A tyrosine stands out at this site on a bacterial EVE domain-containing protein: it sits on a helix, while the site's other residues, several of them basic, lie in loops. The binder is a helical minibinder of 73 residues. All structures here are computed, and each binding outcome is judged from the predicted interface, not from a measurement.

Target sequence: MNYWLMKSEPQTYSISDLDRDRTTIWDGVRNYQARNYLRQMQVGDLAFFYHSNATPPGIVGLMRVVTPEVIDPTQFDSSSPYYDPKSDSHSPRWYTVKVEFVKVFPRFISLPTLKQKFSPEELGVVKQGNRLSVMPVTEAIAQRILALAQ

Starting binder sequence: SEEVRRKRARTIDMINEALRVLDALQSDSQEAKIARFQLKFLMFNAHETDDPEQLDDVYDHAADLLEQVRAMQ

This is the structural model for those sequences.
């Protein structure tokens, strides 16, 4: 079982939206490295739900991978802003996962708090200039985040 | 490497040219909004990857968008 951190703008899709929906396909990822991380995910992996573009941004809760290797359907929809005309249904370029809601944390963990508690080498989200929306978190660092969230 | 540097530079130039044409249109159409959004994530990918094959893919997508934006006139 691995831990991840995944960013979403709450104006687009919040942890409250995931709580309502119970599950969602994590569509719309168009960064190559983020896609490669999504493709490494397995059933039962846990992910910190991070609200980006918020005041302040930070970790709000937890979700679980329930279906790995999902083909992102928006890549084939010519009306979608995520459409990729180079993608082919026999060789899709964009893969993602389905996730399920686990919990909203009792304590919101703001980005300033994360920067105080973790170095960039420990936690990628605190690294200045890192705009990656999907990143791994080691088990040791994940346990420290979970402790902060209590 | 010199190859990656050259591919990145030409790719960024293509994206910037498409953005310049799009800006000159001053269009609020849905088609123009989608093109701008796609050029934004292409620019992010052009700066992030060191894979020459991925840089070529970004270049090709940007060139297709430039053609589309020029047709919006």
């Amino acid at each position: 079982m691995n831990y991840w951190l995944m960013k979403s703008e709450p104006q687009t899709y919040s942890i409250s939206d995931l709580d309502r929906d119970r599950t969602t396909i994590w569509d719309g990822v168009r960064n190559y490295q983020a896609r490669n991380y999504l493709r490494q995910m397995q059933v039962g992996d846990l992910a910190f739900f991070y609200h980006s573009n918020a005041t302040p941004p930070g970790i709000v809760g937890l979700m679980r991978v329930v279906t790995p290797e999902v083909i992102d359907p928006t890549q084939f929809d010519s009306s979608s802003p995520y459409y990729d005309p180079k993608s082919d249904s026999h060789s899709p370029r964009w893969y993602t996962v389905k996730v399920e809601f686990v919990k909203v944390f009792p304590r919101f963990i703001s980005l300033p708090t994360l920067k105080q508690k973790f170095s960039p080498e420990e936690l990628g989200v605190v690294k200045q200039g890192n705009r990656l929306s999907v990143m791994p978190v080691t088990e040791a660092i994940a346990q420290r985040i979970l402790a902060l969230a209590q | 490497s010199e190859e990656v540097r050259r591919k990145r530079a030409r790719t960024i130039d293509m994206i910037n040219e498409a953005l310049r044409v799009l800006d000159a249109l001053q269009s609020d159409s849905q088609e123009a909004k989608i093109a701008r959004f796609q050029l934004k994530f292409l620019m992010f990918n052009a700066h992030e990857t060191d894979d020459p094959e991925q840089l070529d893919d970004v270049y090709d997508h940007a060139a297709d968008l430039l053609e589309q934006v020029r047709a919006m006139q």

The binder's second helix faces the target's Arg30, Asn31, Tyr32, Pro81, Tyr82 and Arg131, and its third helix meets Tyr32, Lys86 and Arg93. Every substitution is in the binder, and each variant is compared with its parent, the best design up to that point.

What happens with Asp57Leu and Asp60Ser, both on the third helix?

Prediction: The modelled interaction gets weaker. In the parent, Asp57 forms a salt bridge with the target's Arg93, and Asp60 with its Lys86. The variant cannot be placed reliably, perhaps because neither new side chain offers these basic residues a negative charge.

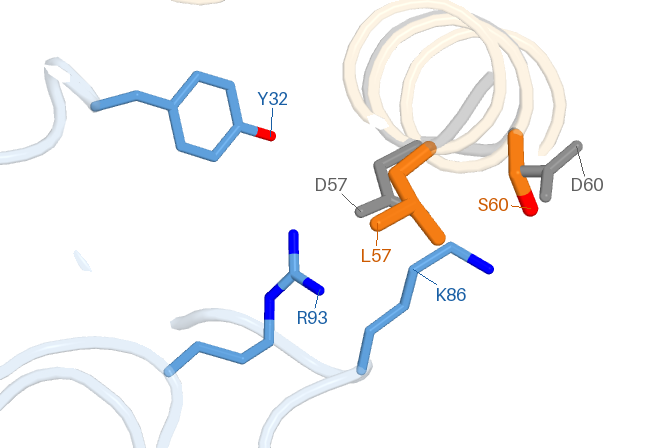
Asp57Leu and Asp60Ser laid onto the parent's pose near Tyr32, Lys86 and Arg93, with old side chains gray, new ones orange and target residues blue. Here and below, any dashes link polar atoms that lie close in one sampled model; a bond that most other predictions lack is treated as absent in the text.

How do Phe44Val on the second helix and Asp57Asn on the third fare?

Prediction: The pair underperforms in silico. Phe44 lies against the target's Asn31 and Arg131, and valine has less reach. Asparagine keeps the shape of Asp57 but lacks its charge for Arg93. Either could matter, and the variant's pose is too uncertain to tell.

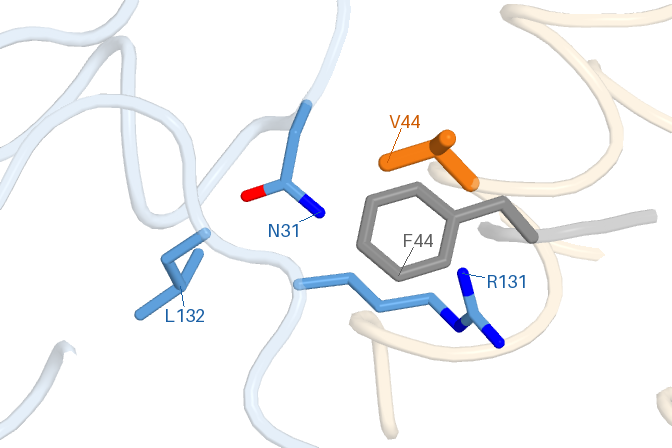
Phe44Val beside the target's Asn31, Arg131 and Leu132.

What about Phe44Asp with Glu48Asp, a turn apart on the second helix?

Prediction: This is a predicted gain. Asp44 keeps contact with the target's Arg131 and adds a salt bridge to it. Glu48 only grazed the target's Asn31 and Gln33, whereas Asp48 hydrogen-bonds to Asn31 and also pairs with Arg131. The binder's Asn45 trades its hydrogen bond to Asn31 for one to the Tyr32 backbone. Short acidic side chains seem to suit this arginine, and both substitutions are carried forward.

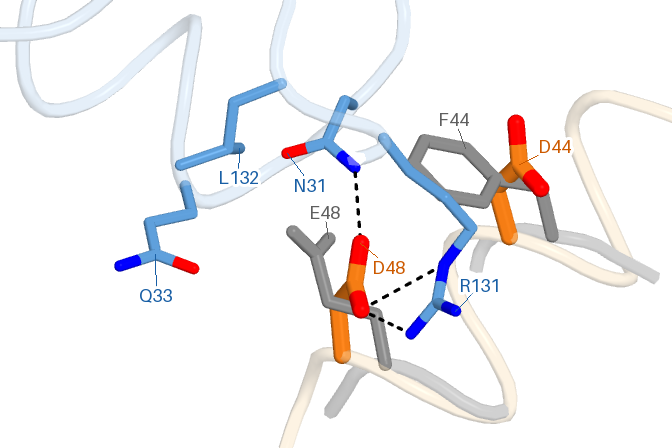
Phe44Asp and Glu48Asp with the target's Asn31, Gln33 and Arg131.

What follows from Asn45Asp and Gln54Glu, which turn amides into acids?

Prediction: The modelled interaction gets much weaker, and no dependable pose emerges. The parent's Asn45 hydrogen-bonds to the backbone of the target's Arg30 and Tyr32, while Gln54, on the third helix, rests against Tyr32. An amide can donate hydrogen bonds and a carboxylate cannot, which may explain the loss.

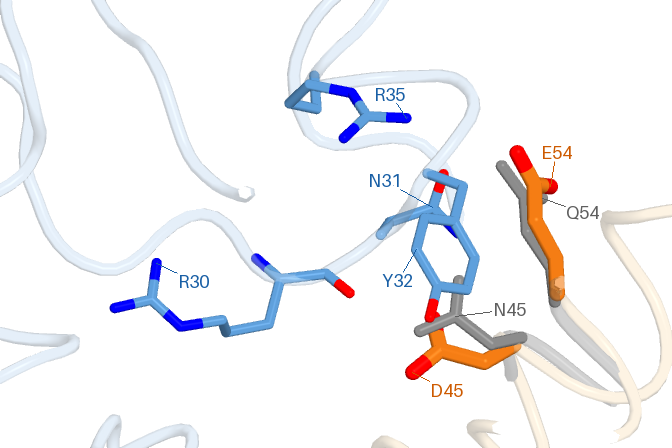
Asn45Asp and Gln54Glu laid onto the parent's pose near the target's Arg30, Asn31 and Tyr32.

How does the second helix respond to Phe41Tyr and His47Glu?

Prediction: The variant is about level with its parent in silico. Tyr41 leans on the target's Arg30 as phenylalanine did. Glu47 forms a salt bridge with the target's Arg131, which histidine only brushed, but that arginine already has acidic partners and may gain little from another. Neither substitution is kept.

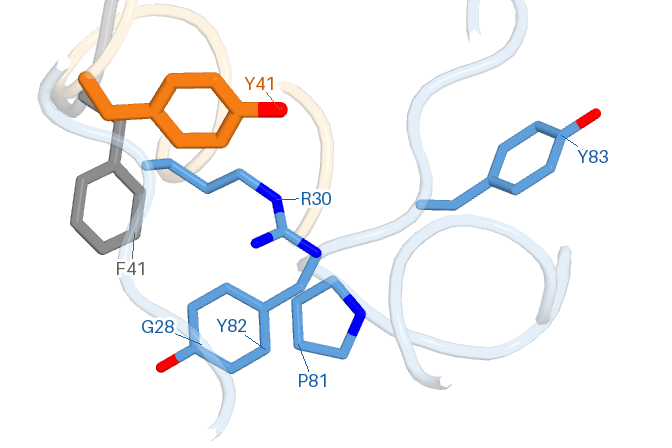
Phe41Tyr among the target's Arg30, Pro81, Tyr82 and Tyr83.

What do Phe37Arg and Asn45Gln do on the same helix?

Prediction: The modelled interaction gets stronger. Phe37 lay against the target's Pro81 and Tyr82, while Arg37 only skims Pro81. Gln45 rests on the target's Arg30, without asparagine's backbone hydrogen bonds. Elsewhere, the binder's Ile34 moves from Pro81 to Ser79, its Gln38 exchanges a hydrogen bond to the Pro81 backbone for bonds to the Ser78 and Ser80 backbone, and its Asp44 packs less against Arg131. The new residues' own contacts do not explain the gain, but a better seat on the serine loop might. This variant becomes the parent.

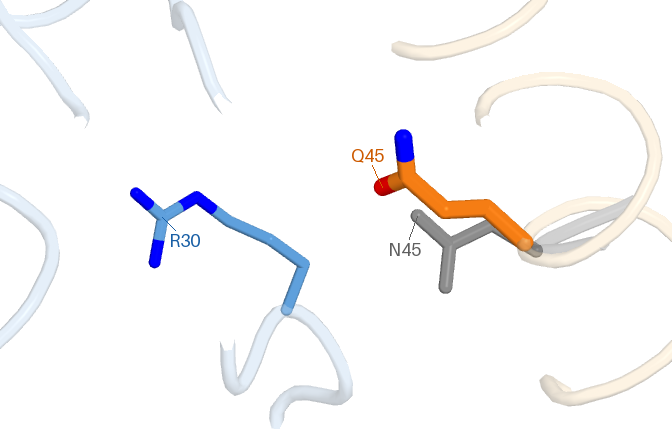
Asn45Gln by the target's Arg30, with the old binder laid onto the new pose.

What is the effect of Arg37Lys with its neighbour Gln38Pro?

Prediction: A large predicted loss results. Neither new residue keeps a lasting hold on the target, so Gln38's bonds to the Ser78 and Ser80 backbone disappear. The binder's Ile34 also leaves Ser79, and its Asp57 loses packing against Lys86. Proline cannot donate hydrogen bonds and tends to bend a helix, making it the likelier cause, though it is not tested alone.

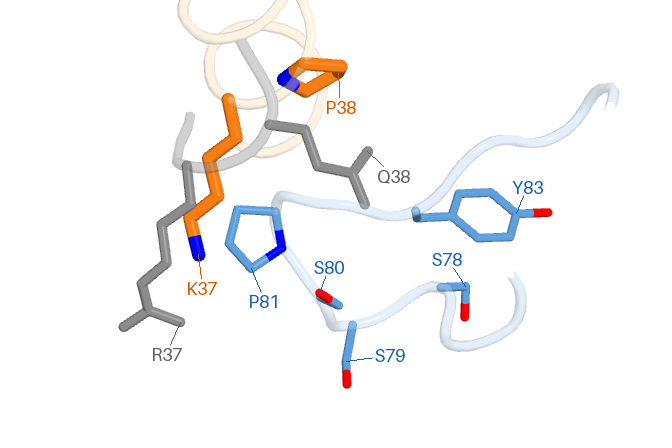
Gln38Pro and Arg37Lys beside the target's Ser78, Ser79, Ser80 and Pro81.

How does the third helix take Gln54Met and Asp60Ser?

Prediction: The variant underperforms badly in silico, with no trustworthy placement. In this parent, Gln54 lies against the target's Tyr32 and hydrogen-bonds to the backbone of Arg30 and Tyr32. Methionine is similar in length but has no amide, and serine cannot replace Asp60's salt bridge with the target's Lys86. Both losses may contribute.

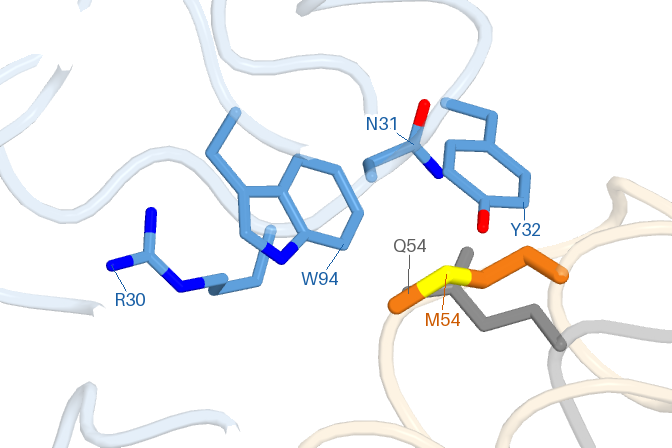
Gln54Met near the target's Arg30, Asn31, Tyr32 and Trp94.

What if leucine enters both helices, as Phe41Leu and Asp57Leu?

Prediction: The modelled interaction becomes far weaker. The parent's Phe41 nestles among the target's Arg30, Pro81 and Tyr82. Its Asp57 hydrogen-bonds to the target's Tyr32 and forms salt bridges with Lys86 and Arg93. The variant's pose is unresolved, but leucine at 57 has no way to make those polar contacts.

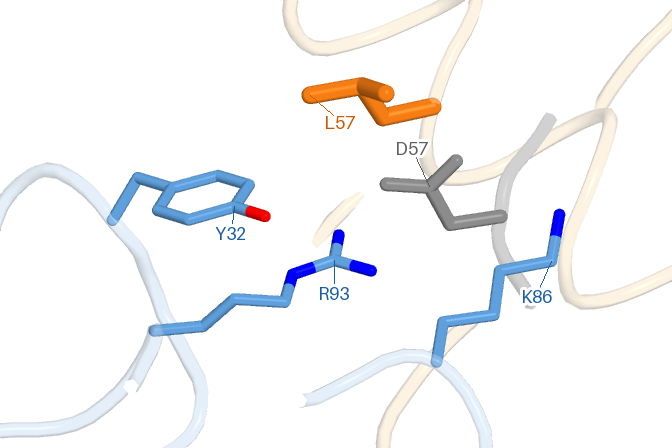
Asp57Leu with the target's Tyr32, Lys86 and Arg93.

And if tyrosine enters both, as Gln38Tyr and His61Tyr?

Prediction: This is a predicted loss. Tyr38 lies against the target's Pro85 instead of bonding to the serine loop. Tyr61 leaves Pro85, where histidine sat, for the target's Lys86 and Arg93, hydrogen-bonding to the latter. The binder shifts: Arg37 bonds to the target's Ser78 backbone and Asp64 pairs with Lys86, but Ile34, Phe41 and Asp57 lose packing against Ser79, Pro81 and Lys86, respectively. The bulky rings appear to displace more than they add.

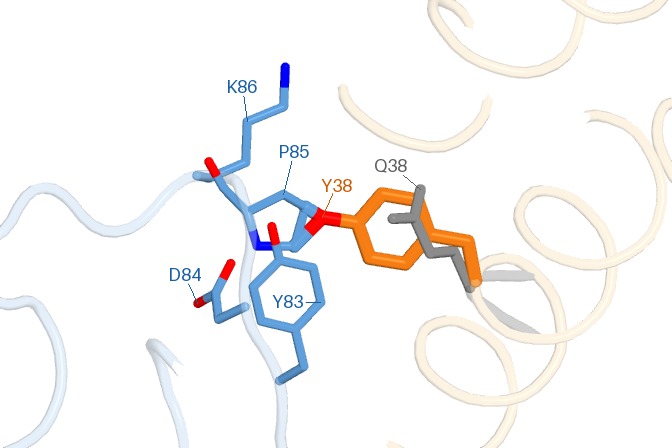
Gln38Tyr near the target's Tyr83, Pro85 and Lys86, with the old binder laid onto the new pose.

What comes of Asp51Asn, in the loop between these helices, with Gln54Glu?

Prediction: The pair falls far short of the parent in silico, and its placement is uncertain. Asp51 and Gln54 both flank the target's Tyr32. The net charge is unchanged, but glutamate cannot donate hydrogen bonds to the target's backbone as glutamine can. Both variants with Glu54 do poorly, though each carries another substitution.

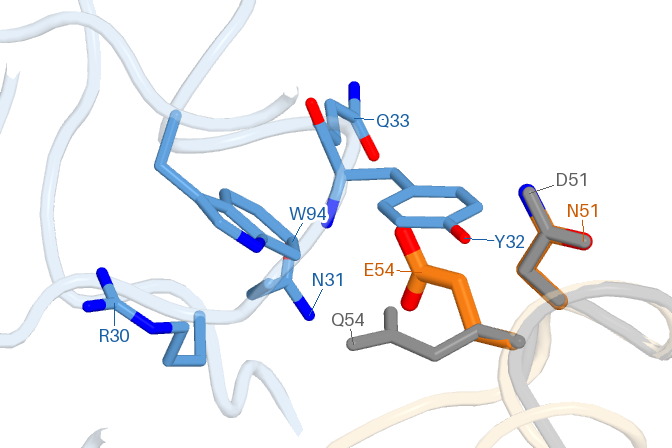
Gln54Glu and Asp51Asn laid onto the parent's pose around the target's Arg30, Asn31 and Tyr32.

How do Ile34Val on the second helix and Asp57Ile on the third compare?

Prediction: The modelled interaction weakens. Val34 touches the target's Ser79 just as isoleucine did. Ile57 makes only glancing contact with the target's Tyr32 and Arg93, without aspartate's polar bonds, and the binder's Asp60 loses its salt bridge to Lys86. An aliphatic side chain again seems ill suited to this basic patch.

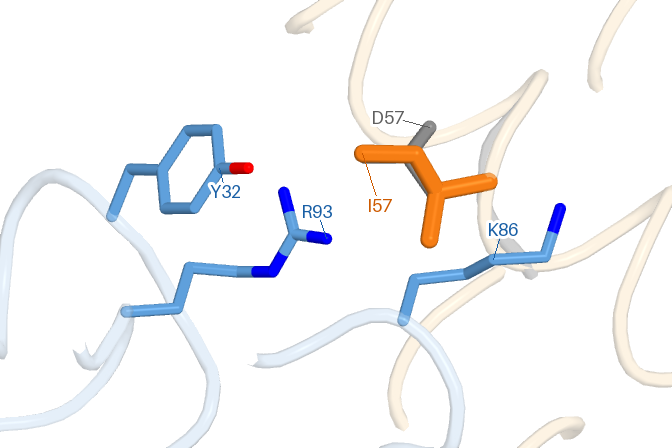
Asp57Ile facing the target's Tyr32, Lys86 and Arg93.

What happens with Gln38Met and Phe41Pro on the second helix?

Prediction: The predicted loss is large, and the binder finds no settled position. Methionine lacks the amide that bonds to the target's Ser78 and Ser80 backbone. Proline removes the ring that lies among the target's Arg30, Pro81 and Tyr82, and may also distort the helix.

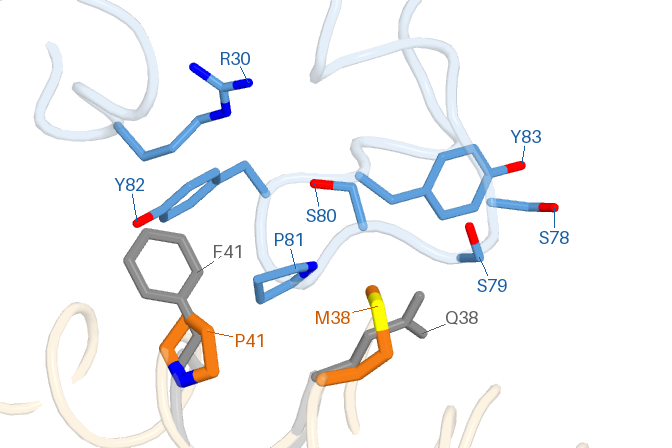
Gln38Met and Phe41Pro laid onto the parent's pose near the target's Arg30, Ser78, Ser80, Pro81 and Tyr82.

What do Ile34Asp and His47Asp bring to that helix?

Prediction: The variant underperforms by a wide margin in silico. Asp47 keeps the hydrogen bond from this position's backbone to the target's Arg131. Asp34, however, falls away from the target's Ser79, and the binder's Gln38 loses its bonds to the same loop. On the third helix, His61 and Asp64 gain contact with the target's Lys86, while Asp57 loses packing there. A negative charge may be unwelcome beside the serine loop.

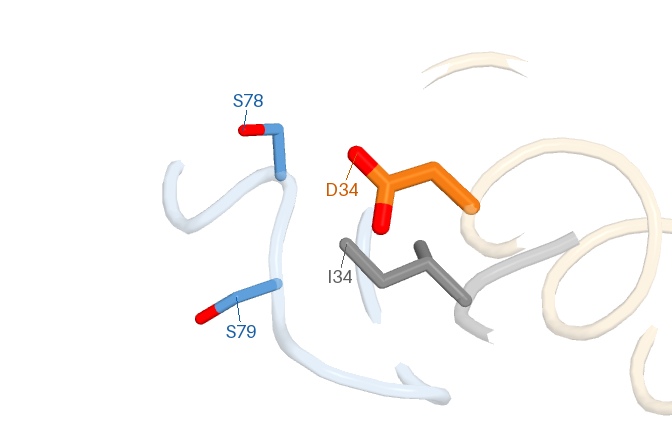
Ile34Asp next to the target's Ser78 and Ser79.

How does Phe41Leu fare when paired with Asp57Tyr?

Prediction: The modelled interaction is essentially unchanged. Leu41 keeps contact with the target's Pro81 and Tyr82 but not Arg30. Tyr57 gives up aspartate's salt bridges, yet lies along the target's Asp84, Lys86 and Arg93 and hydrogen-bonds to Asp84. The binder's Asp64 replaces Asp60 as the partner of Lys86, and its Gln38 loses the bond to Ser78. This variant differs from the earlier double-leucine one only at 57, so that large predicted loss traces to leucine there. The parent stays.

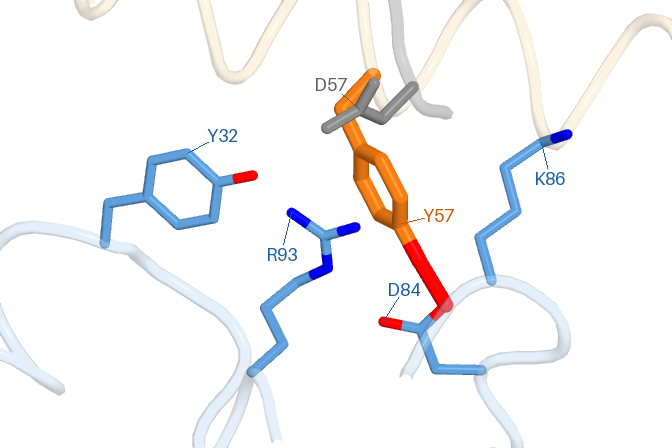
Asp57Tyr among the target's Tyr32, Asp84, Lys86 and Arg93.

What results from Ile34Asn on the second helix and Asp64Met on the third?

Prediction: The variant outperforms its parent by a wide margin in silico. Asn34, polar but uncharged, keeps the contact with the target's Ser79. Asp64 had no consistent partner, whereas Met64 settles against the target's Pro85. A flexible nonpolar chain suits a proline ring and is a plausible source of the gain, although the substitutions are not tested separately. Both are kept.

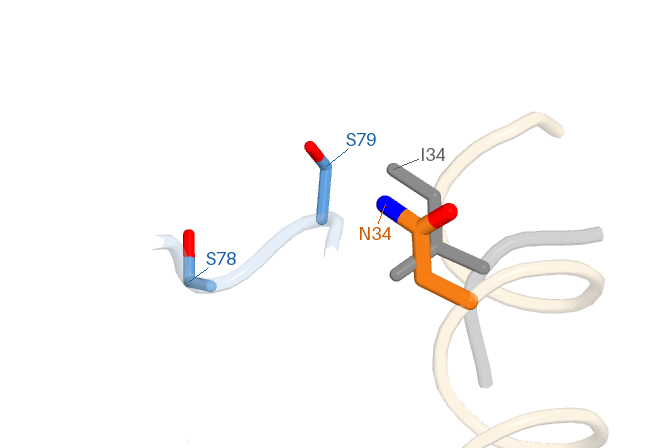
Ile34Asn beside the target's Ser78 and Ser79.

This variant is the best overall, with a confidently modelled interface and predicted binding far stronger than the starting design's. It carries Ile34Asn, Phe37Arg, Phe44Asp, Asn45Gln, Glu48Asp and Asp64Met.

Final binder sequence: SEEVRRKRARTIDMINEALRVLDALQSDSQEAKNARRQLKFLMDQAHDTDDPEQLDDVYDHAAMLLEQVRAMQ

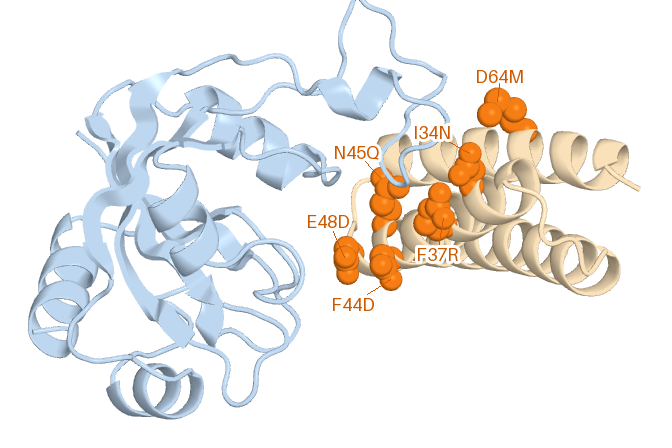
The whole final complex, with the target pale blue, the binder pale orange and side chains that differ from the start as orange spheres.

For this target, the predictions favor glutamine at binder positions 38 and 54, bonding to the target's backbone at Ser78 and Ser80 and at Arg30 and Tyr32. They favor aspartate facing the basic residues: at 48 for Arg131, at 57 for Lys86 and Arg93, and at 60 for Lys86. Tyrosine at 57 is tolerated, at least alongside Leu41. Packing comes from a ring or leucine at 41 against Pro81 and Tyr82, glutamine at 45 against Arg30, histidine at 61 and methionine at 64 against Pro85, and an uncharged residue at 34 against Ser79. Arg37 and Asp44 arrive with predicted gains but are not among the final design's main contacts.

Since substitutions come in pairs, most warnings are inferences. The predictions argue against leucine or isoleucine at 57, replacing the amide at 38 or 54, aspartate at 34 or 45, and proline within the second helix.